Q: A phenylalanine just past a run of acidic residues marks the site on our target, a bacterial HTH cro/C1-type domain-containing protein. The binder is an 82-residue minibinder.

Target: MSFELVVKNGKTFALVPVTEYEDALAEMELHDDLRTFAAAKARLDAGEDEAIPLSIVTRRLSGENPVKIWREYRQITQEQLAQTSGVSRGMIGGIEAGHKQAGVATLKKLATALKCDFGNLA

Starting design: MTRRYRATVVDEDGERTVFEVELPAGDLDELPVLVVPSDDGFRIGVASPTVDLDAAASALQRAAARLPATDAPRLVRLRRID

The two are predicted to dock like this:
Amino acid sequence: MSFELVVKNGKTFALVPVTEYEDALAEMELHDDLRTFAAAKARLDAGEDEAIPLSIVTRRLSGENPVKIWREYRQITQEQLAQTSGVSRGMIGGIEAGHKQAGVATLKKLATALKCDFGNLA
Amino acid sequence: MTRRYRATVVDEDGERTVFEVELPAGDLDELPVLVVPSDDGFRIGVASPTVDLDAAASALQRAAARLPATDAPRLVRLRRID
Repeated sequence: MSFELVVKNGKTFALVPVTEYEDALAEMELHDDLRTFAAAKARLDAGEDEAIPLSIVTRRLSGENPVKIWREYRQITQEQLAQTSGVSRGMIGGIEAGHKQAGVATLKKLATALKCDFGNLA
Repeated sequence: MTRRYRATVVDEDGERTVFEVELPAGDLDELPVLVVPSDDGFRIGVASPTVDLDAAASALQRAAARLPATDAPRLVRLRRID
């Protein structure tokens, strides 16, 4: 389809019926959605991503400490996390209770031990 | 406070379901997530690496009540419209 062209302020515009413009936008959104779906599904099928229960996210938003959330999701104790992460149990307990701040190096150790992304703990 | 969102649900065959929801406020203009059925309802995955799932949890929880029952994954895109 060819469109009527209009020059305004030194710029060239195409006159497009509003319904055709809206249809084109919707079709572009569908194509984007299908690409996003395919990429996300491929990562999940390949084991490169993990689908998590929505409860993890809602606990985070309610203010629970993310180290505690992920540790309980992985069903391990503070002692087990200490053993696998190299972070002391006392430090883990303090972090989970909000009495201690974890630095980047500590959070990276915990994320590796909990098999989650650093951003999930930060 | 609440914001209005258009939810688009796309299955792997490209079939779309569109509806509007009013959700607790967040600073998300658009939220694509992969929704995977499970024994206890559904699980979510990040459809884009830039999406912060913590910021969207209550929105996803409310939108989940509107999702069709199925055993196949779906993409859910929430887009703010107010």

How should I read the results?

A: Every structure and binding effect here, however plausible, is a prediction and not a measurement.

Q: What does A57R, in the binder's first helix, do?

A: It is predicted to impair binding. Neither this variant nor the starting design has a reliable placement on the target, so contacts cannot say why.

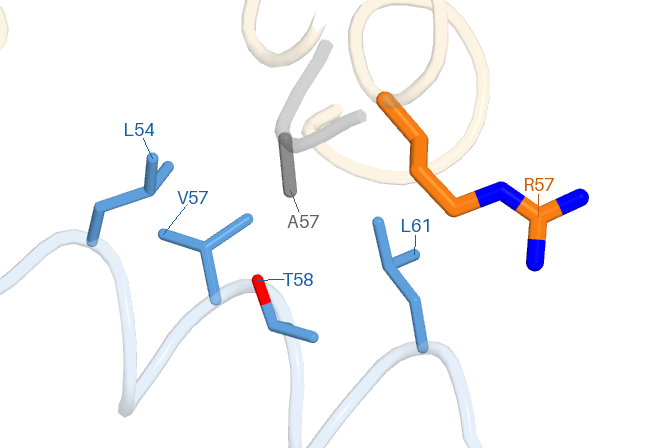
A57R near target Leu54, Val57, Thr58 and Leu61, with the old side chain gray, the new one orange and target residues blue. Here and below, any dashes link polar atoms that lie close in one sampled model; the discussion ignores those that don't recur across predictions.

Q: What about P73Y in a loop, with R77Y on the fifth strand?

A: The pair is predicted to bind worse than the start. Its position on the target remains uncertain, and neither tyrosine can be singled out.

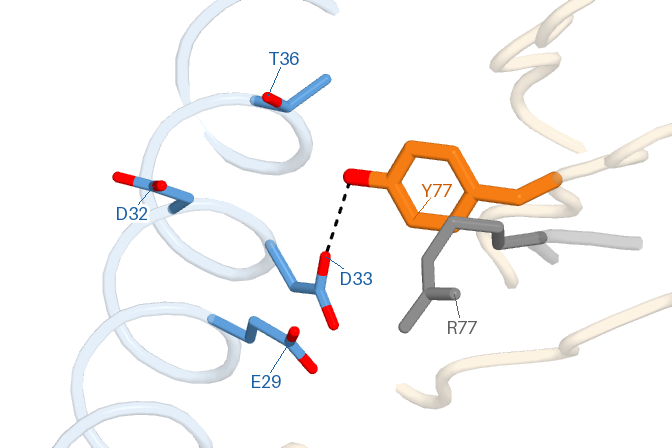
R77Y with target Glu29, Asp32, Asp33 and Thr36.

Q: And E12L in a loop, with A55K in the first helix?

A: These are predicted to be tolerated, without a gain. There is still no dependable interface to interpret, and the starting design stays.

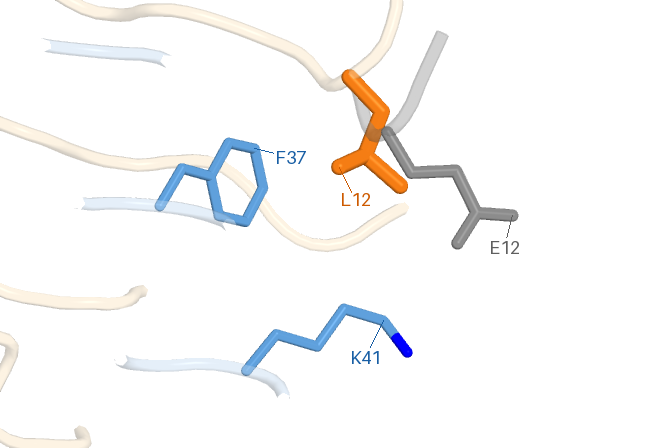
E12L with target Phe37 and Lys41.

Q: How does V10F, on the first strand, fare?

A: It is expected to be a weaker binder. The side chain is bulkier, but without a trustworthy pose the cause is unclear.

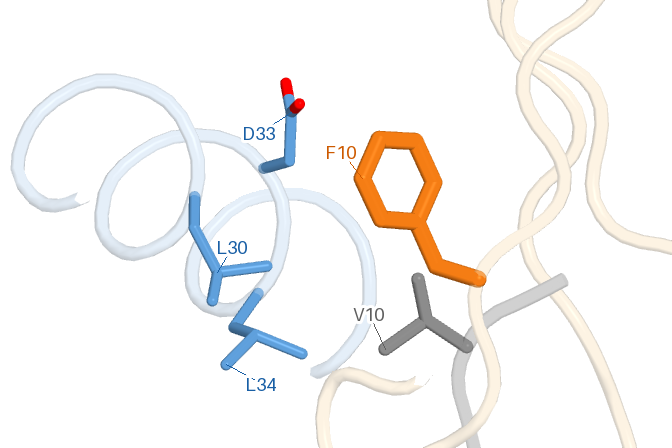
V10F with target Leu30, Asp33 and Leu34.

Q: What happens with P32A on the third strand and V51A in a loop?

A: They are predicted to improve binding, and this becomes the best design so far. The binder now has a defined placement, in which its Ala32 grazes target Thr36 and its Ala51 makes no lasting contact. Replacing proline restores a backbone NH and may regularize the strand, but the two edits are not tested separately.

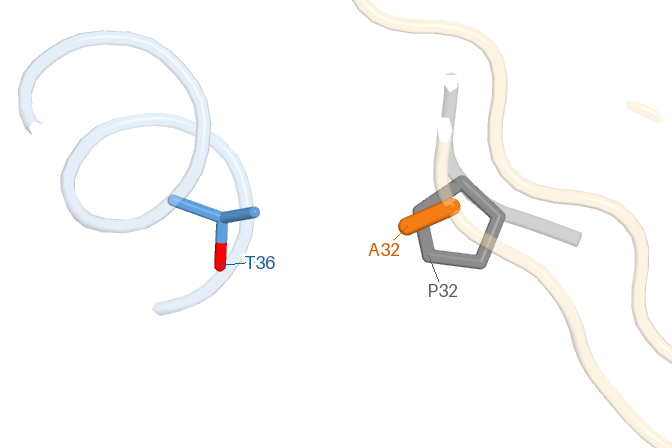
P32A with target Thr36.

Q: On that background, what does G45K do on the fourth strand?

A: It is predicted to stabilize the complex greatly, and it is carried forward. Glycine only brushes target Glu50 and Ala51. Lysine lies against target Leu44, Asp49 and Ala51 and forms a salt bridge with Asp49. It probably suits this spot because its hydrocarbon stem covers nonpolar surface while its charged tip meets an acid. Other contacts adjust too: binder Val10 moves from target Asp33 to Leu30, and binder Ile44 reaches target Val57.

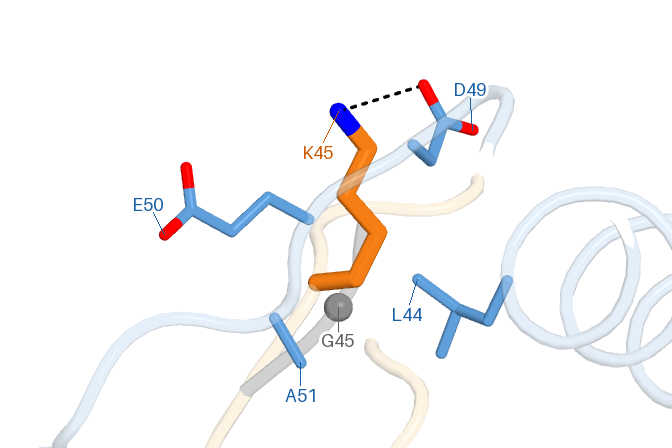
G45K with target Leu44, Asp49, Glu50 and Ala51.

Q: What about F42L, on the same strand?

A: It is predicted to leave binding about unchanged, so it is not kept. Both residues make a backbone hydrogen bond with target Leu54, which presumably has no need of an aromatic ring.

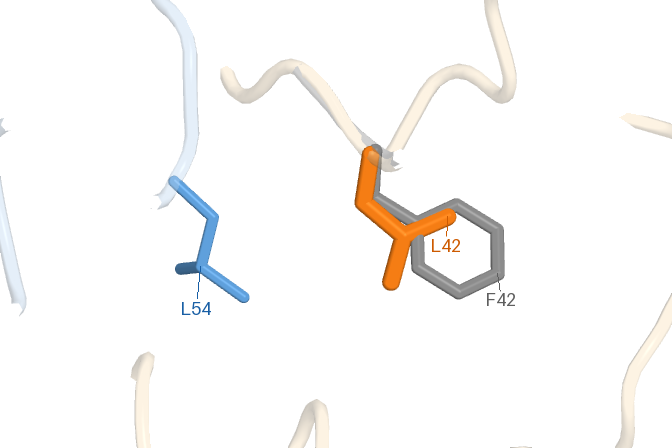
F42L with target Leu54.

Q: And R16I on the second strand, with A47S in a loop?

A: This variant is predicted to bind far worse than the best design so far. The edited positions explain little: residue 16 still rests on target Leu30, and residue 47 still skims Thr36 and Ala40. Elsewhere, binder Val10 loses target Leu30 and Leu34, and the binder's own Leu34 loses target Lys41. That suggests a looser fit along the target helix, from either edit or both.

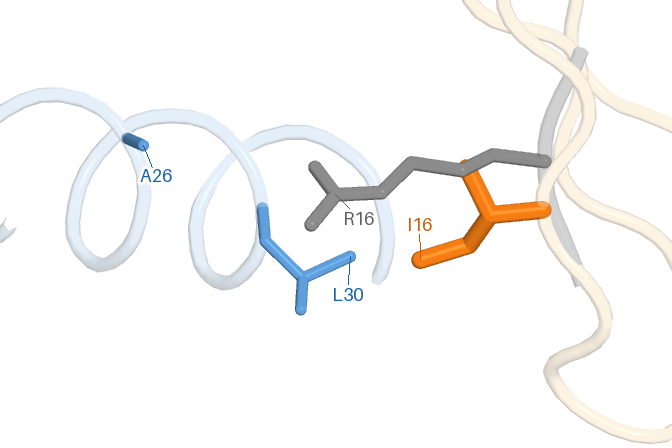
R16I with target Ala26 and Leu30.

Q: How do the loop edits A47V and P73E compare?

A: They are predicted to be tolerated, with no advantage, and are left out. Val47 makes the same faint contacts as alanine. Glu73 keeps proline's contact with target Phe37 and trades packing against Lys41 for a salt bridge. Lost packing elsewhere, on target Leu30, Lys41 and Leu44, may offset the new charge pair.

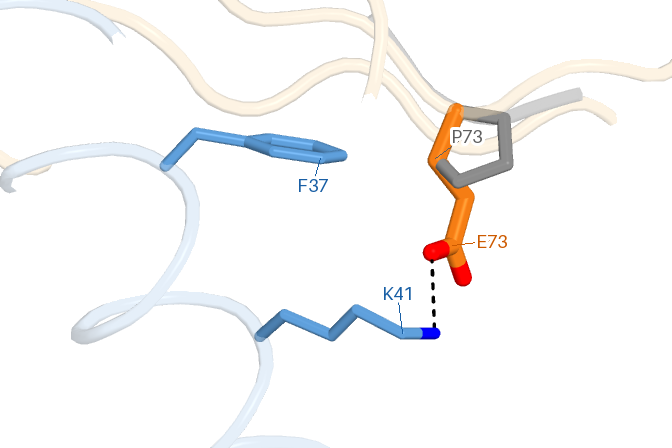
P73E with target Phe37 and Lys41.

Q: What of R43N on the fourth strand, with A57F in the first helix?

A: Predicted binding is about the same, and neither is kept. Binder Arg43 lies along target Ala51, Ile52 and Pro53 and hydrogen-bonds to Tyr73 and the Ala51 backbone. Asparagine retains only the packing against Ala51 and Ile52. Meanwhile, Phe57 reaches target Val57 and Arg60 as well as Leu61, alanine's sole partner. A gain at the helix may be masking a loss at the strand.

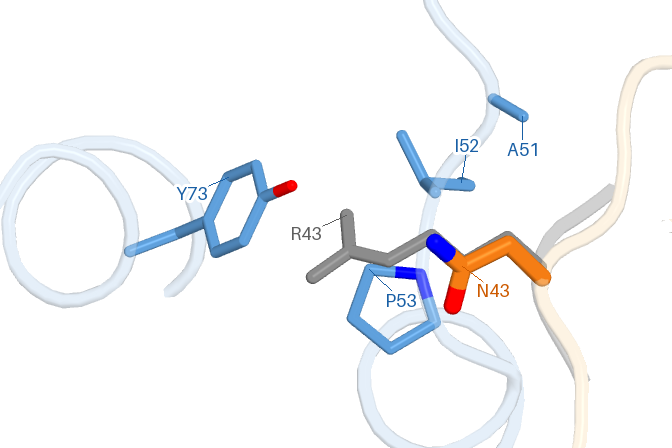
R43N with target Ala51, Ile52, Pro53 and Tyr73.

Q: Suppose the fourth strand takes both R43P and K45R?

A: That is predicted to destabilize the complex. Pro43 has no stable contact, while Arg45 takes over the former partners of Arg43, giving up lysine's bridge to target Asp49. The pose shifts, and the backbone of binder Ile44 pairs with target Leu54 instead of Ile52. The strand appears to slip by two residues, leaving one basic side chain engaged where there were two.

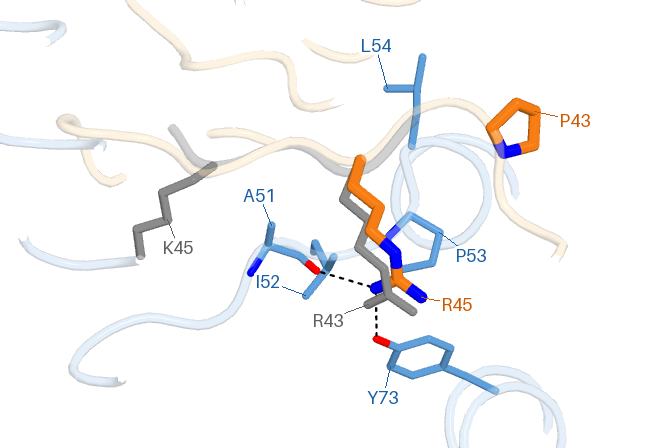
K45R and R43P with target Ala51, Ile52, Pro53, Leu54 and Tyr73, the old binder laid onto the new pose.

Q: What does R77Y do on its own?

A: It is predicted to be very damaging. Binder Arg77 forms salt bridges with target Asp32 and Asp33 and a hydrogen bond with Thr36. With tyrosine, the binder has no reliable placement. The likely reason is that a neutral ring cannot replace a positive charge facing neighboring acids.

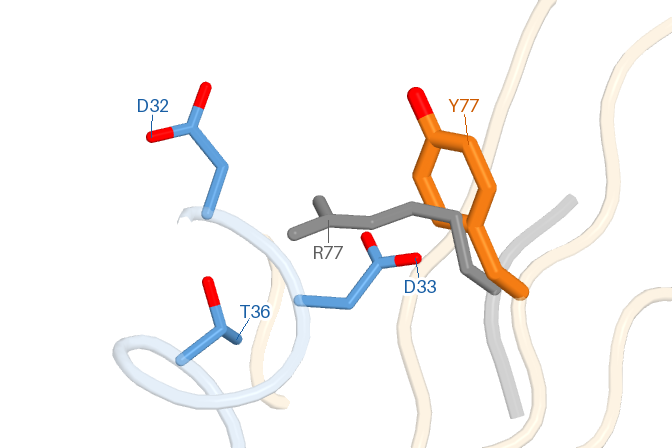
R77Y with target Asp32, Asp33 and Thr36.

Q: And D11I on the first strand, with L75R on the fifth?

A: The result is expected to be a much weaker binder, and its pose becomes uncertain. Before the edits, Asp11 only grazes target Leu34 and Phe37, whereas Leu75 nestles against Asp33, Thr36 and Phe37. Arginine may fit poorly in leucine's place, although D11I could also contribute.

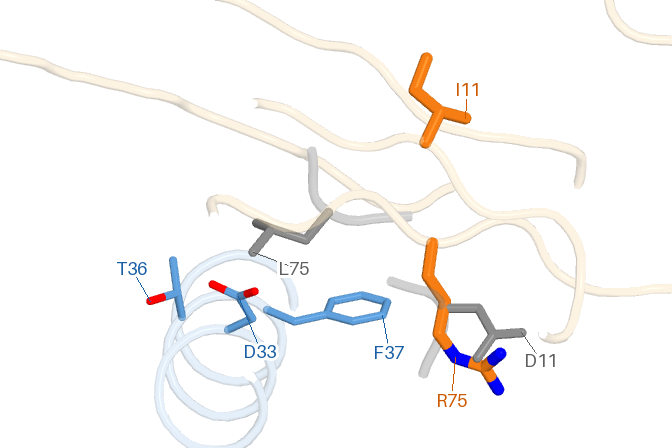
L75R and D11I with target Asp33, Thr36 and Phe37, the variant laid onto the earlier design's pose.

Q: How about R43F together with A47Q?

A: They are predicted to impair binding. Phe43 preserves the packing along target Ala51, Ile52 and Pro53 but loses arginine's hydrogen bonds. Gln47 sits more firmly against target Thr36 and Ala40 than alanine does, and hydrogen-bonds to the target's own Arg43. Those gains apparently fall short of the losses, which include the bond from binder Arg77 to target Thr36.

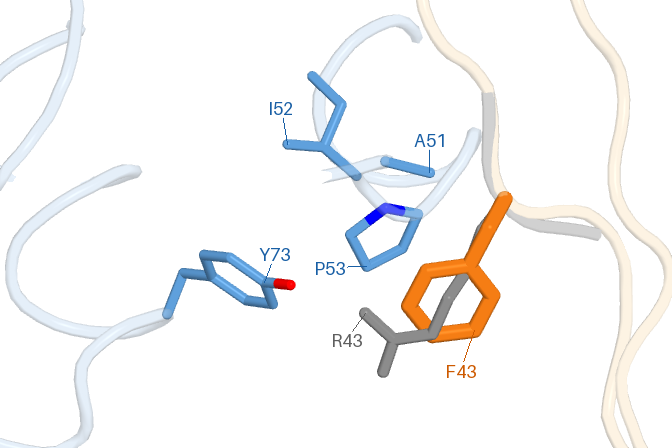
R43F with target Ala51, Ile52, Pro53 and Tyr73.

Q: What if F42L is paired with S58R in the first helix?

A: The combination is predicted to be advantageous, and both edits enter the best design so far. Arg58 rests against target Leu61, which serine hardly reaches. Leu42 keeps the backbone bond to target Leu54 and now packs against it too, while binder Ile44 shifts its packing from target Val57 to Ile52. Since F42L alone changes little, the gain probably comes from arginine's longer side chain, alone or in concert with leucine.

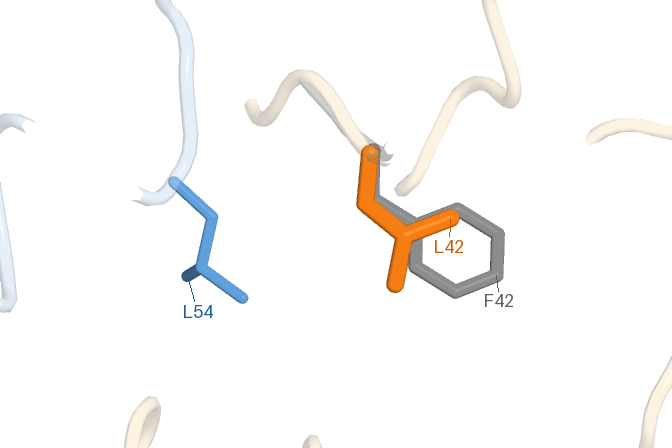
F42L with target Leu54.

Q: From there, what do R58W and R77Y do?

A: This variant is predicted to bind worse. Trp58 maintains the contact with target Leu61. Tyr77 lies against target Asp33 and Thr36 but lacks arginine's salt bridges and hydrogen bond. Given the result for R77Y alone, that loss is the likelier cause.

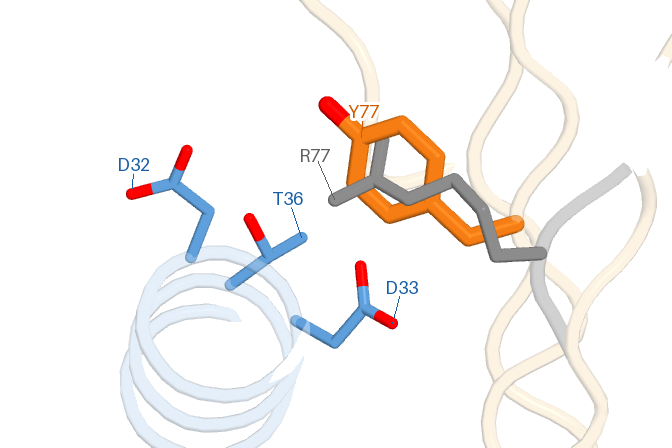
R77Y with target Asp32, Asp33 and Thr36.

Q: And R43P with R58S?

A: They are predicted to destabilize the complex severely. Of arginine's network, Pro43 keeps only a contact with target Ala51. Ser58 scarcely reaches target Leu61, and binder Gln61 loses that residue as well. Both the strand and the helix seem to loosen their hold.

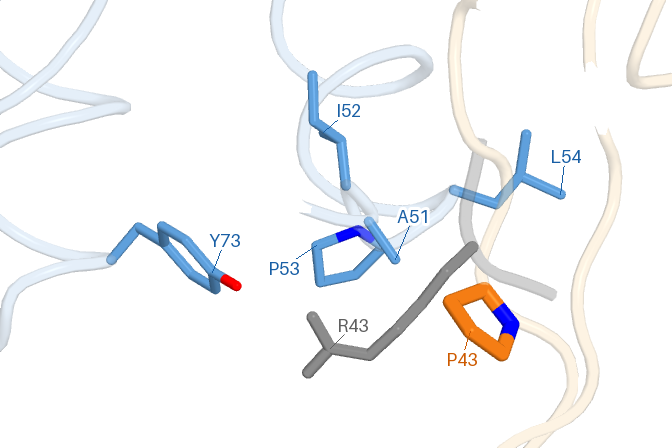
R43P with target Ala51, Ile52, Pro53, Leu54 and Tyr73.

Q: What about L42D with R43G?

A: That pair is predicted to bind far worse. Both positions lose steady contact with the stretch from target Ala51 to Leu54, and binder Ile44 again switches its backbone partner from Ile52 to Leu54. Aspartate is a poor match for a nonpolar surface, and neither it nor glycine favors a strand, so both may disturb the pairing.

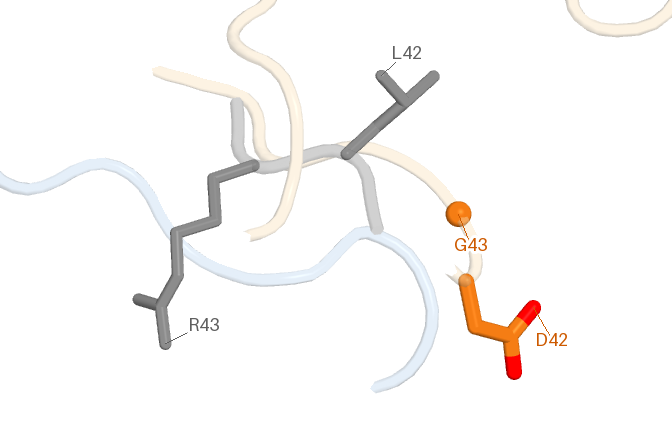
R43G and L42D, with the old binder laid onto the new pose and no target residue near enough to draw.

Q: Which design is best overall?

A: The one carrying P32A, F42L, G45K, V51A and S58R. It is predicted to bind far better than the start, with a confidently modelled interface.

Final design: MTRRYRATVVDEDGERTVFEVELPAGDLDELAVLVVPSDDGLRIKVASPTADLDAAARALQRAAARLPATDAPRLVRLRRID

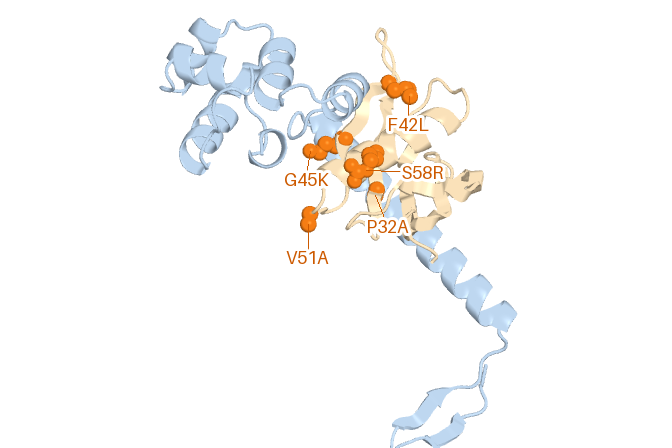
The whole final complex, with the target pale blue, the binder pale orange and side chains that differ from the start as orange spheres.

Q: So what does this target want from a binder?

A: The predictions favor a strand running alongside the target's loop, with the backbones of binder positions 42 and 44 bonded to target Leu54 and Ile52. Position 42 accepts leucine or phenylalanine. Lysine at 45, reaching target Asp49, gives the clearest predicted gain from a single edit. Arginine at 43 supplies both packing and hydrogen bonds, though it is never changed alone and asparagine is tolerated alongside A57F.

Opposite the acidic patch of target Glu29, Asp32 and Asp33, the models favor positive charge from binder Arg6, Arg77 and Arg79, with direct evidence only for Arg77. Target Phe37 is covered mainly by nonpolar side chains, binder Leu34, Pro73 and Leu75, while binder Val10 and Arg16 cover target Leu30. On the binder's helix, a long side chain at 58 appears to help against target Leu61.

The predictions argue against replacing Arg77 with tyrosine. On the less certain evidence of paired edits, they also discourage proline or glycine at 43, a charge at 42 or 75, and R16I with A47S. A new contact seems worthwhile only when it outweighs what is lost elsewhere on the interface.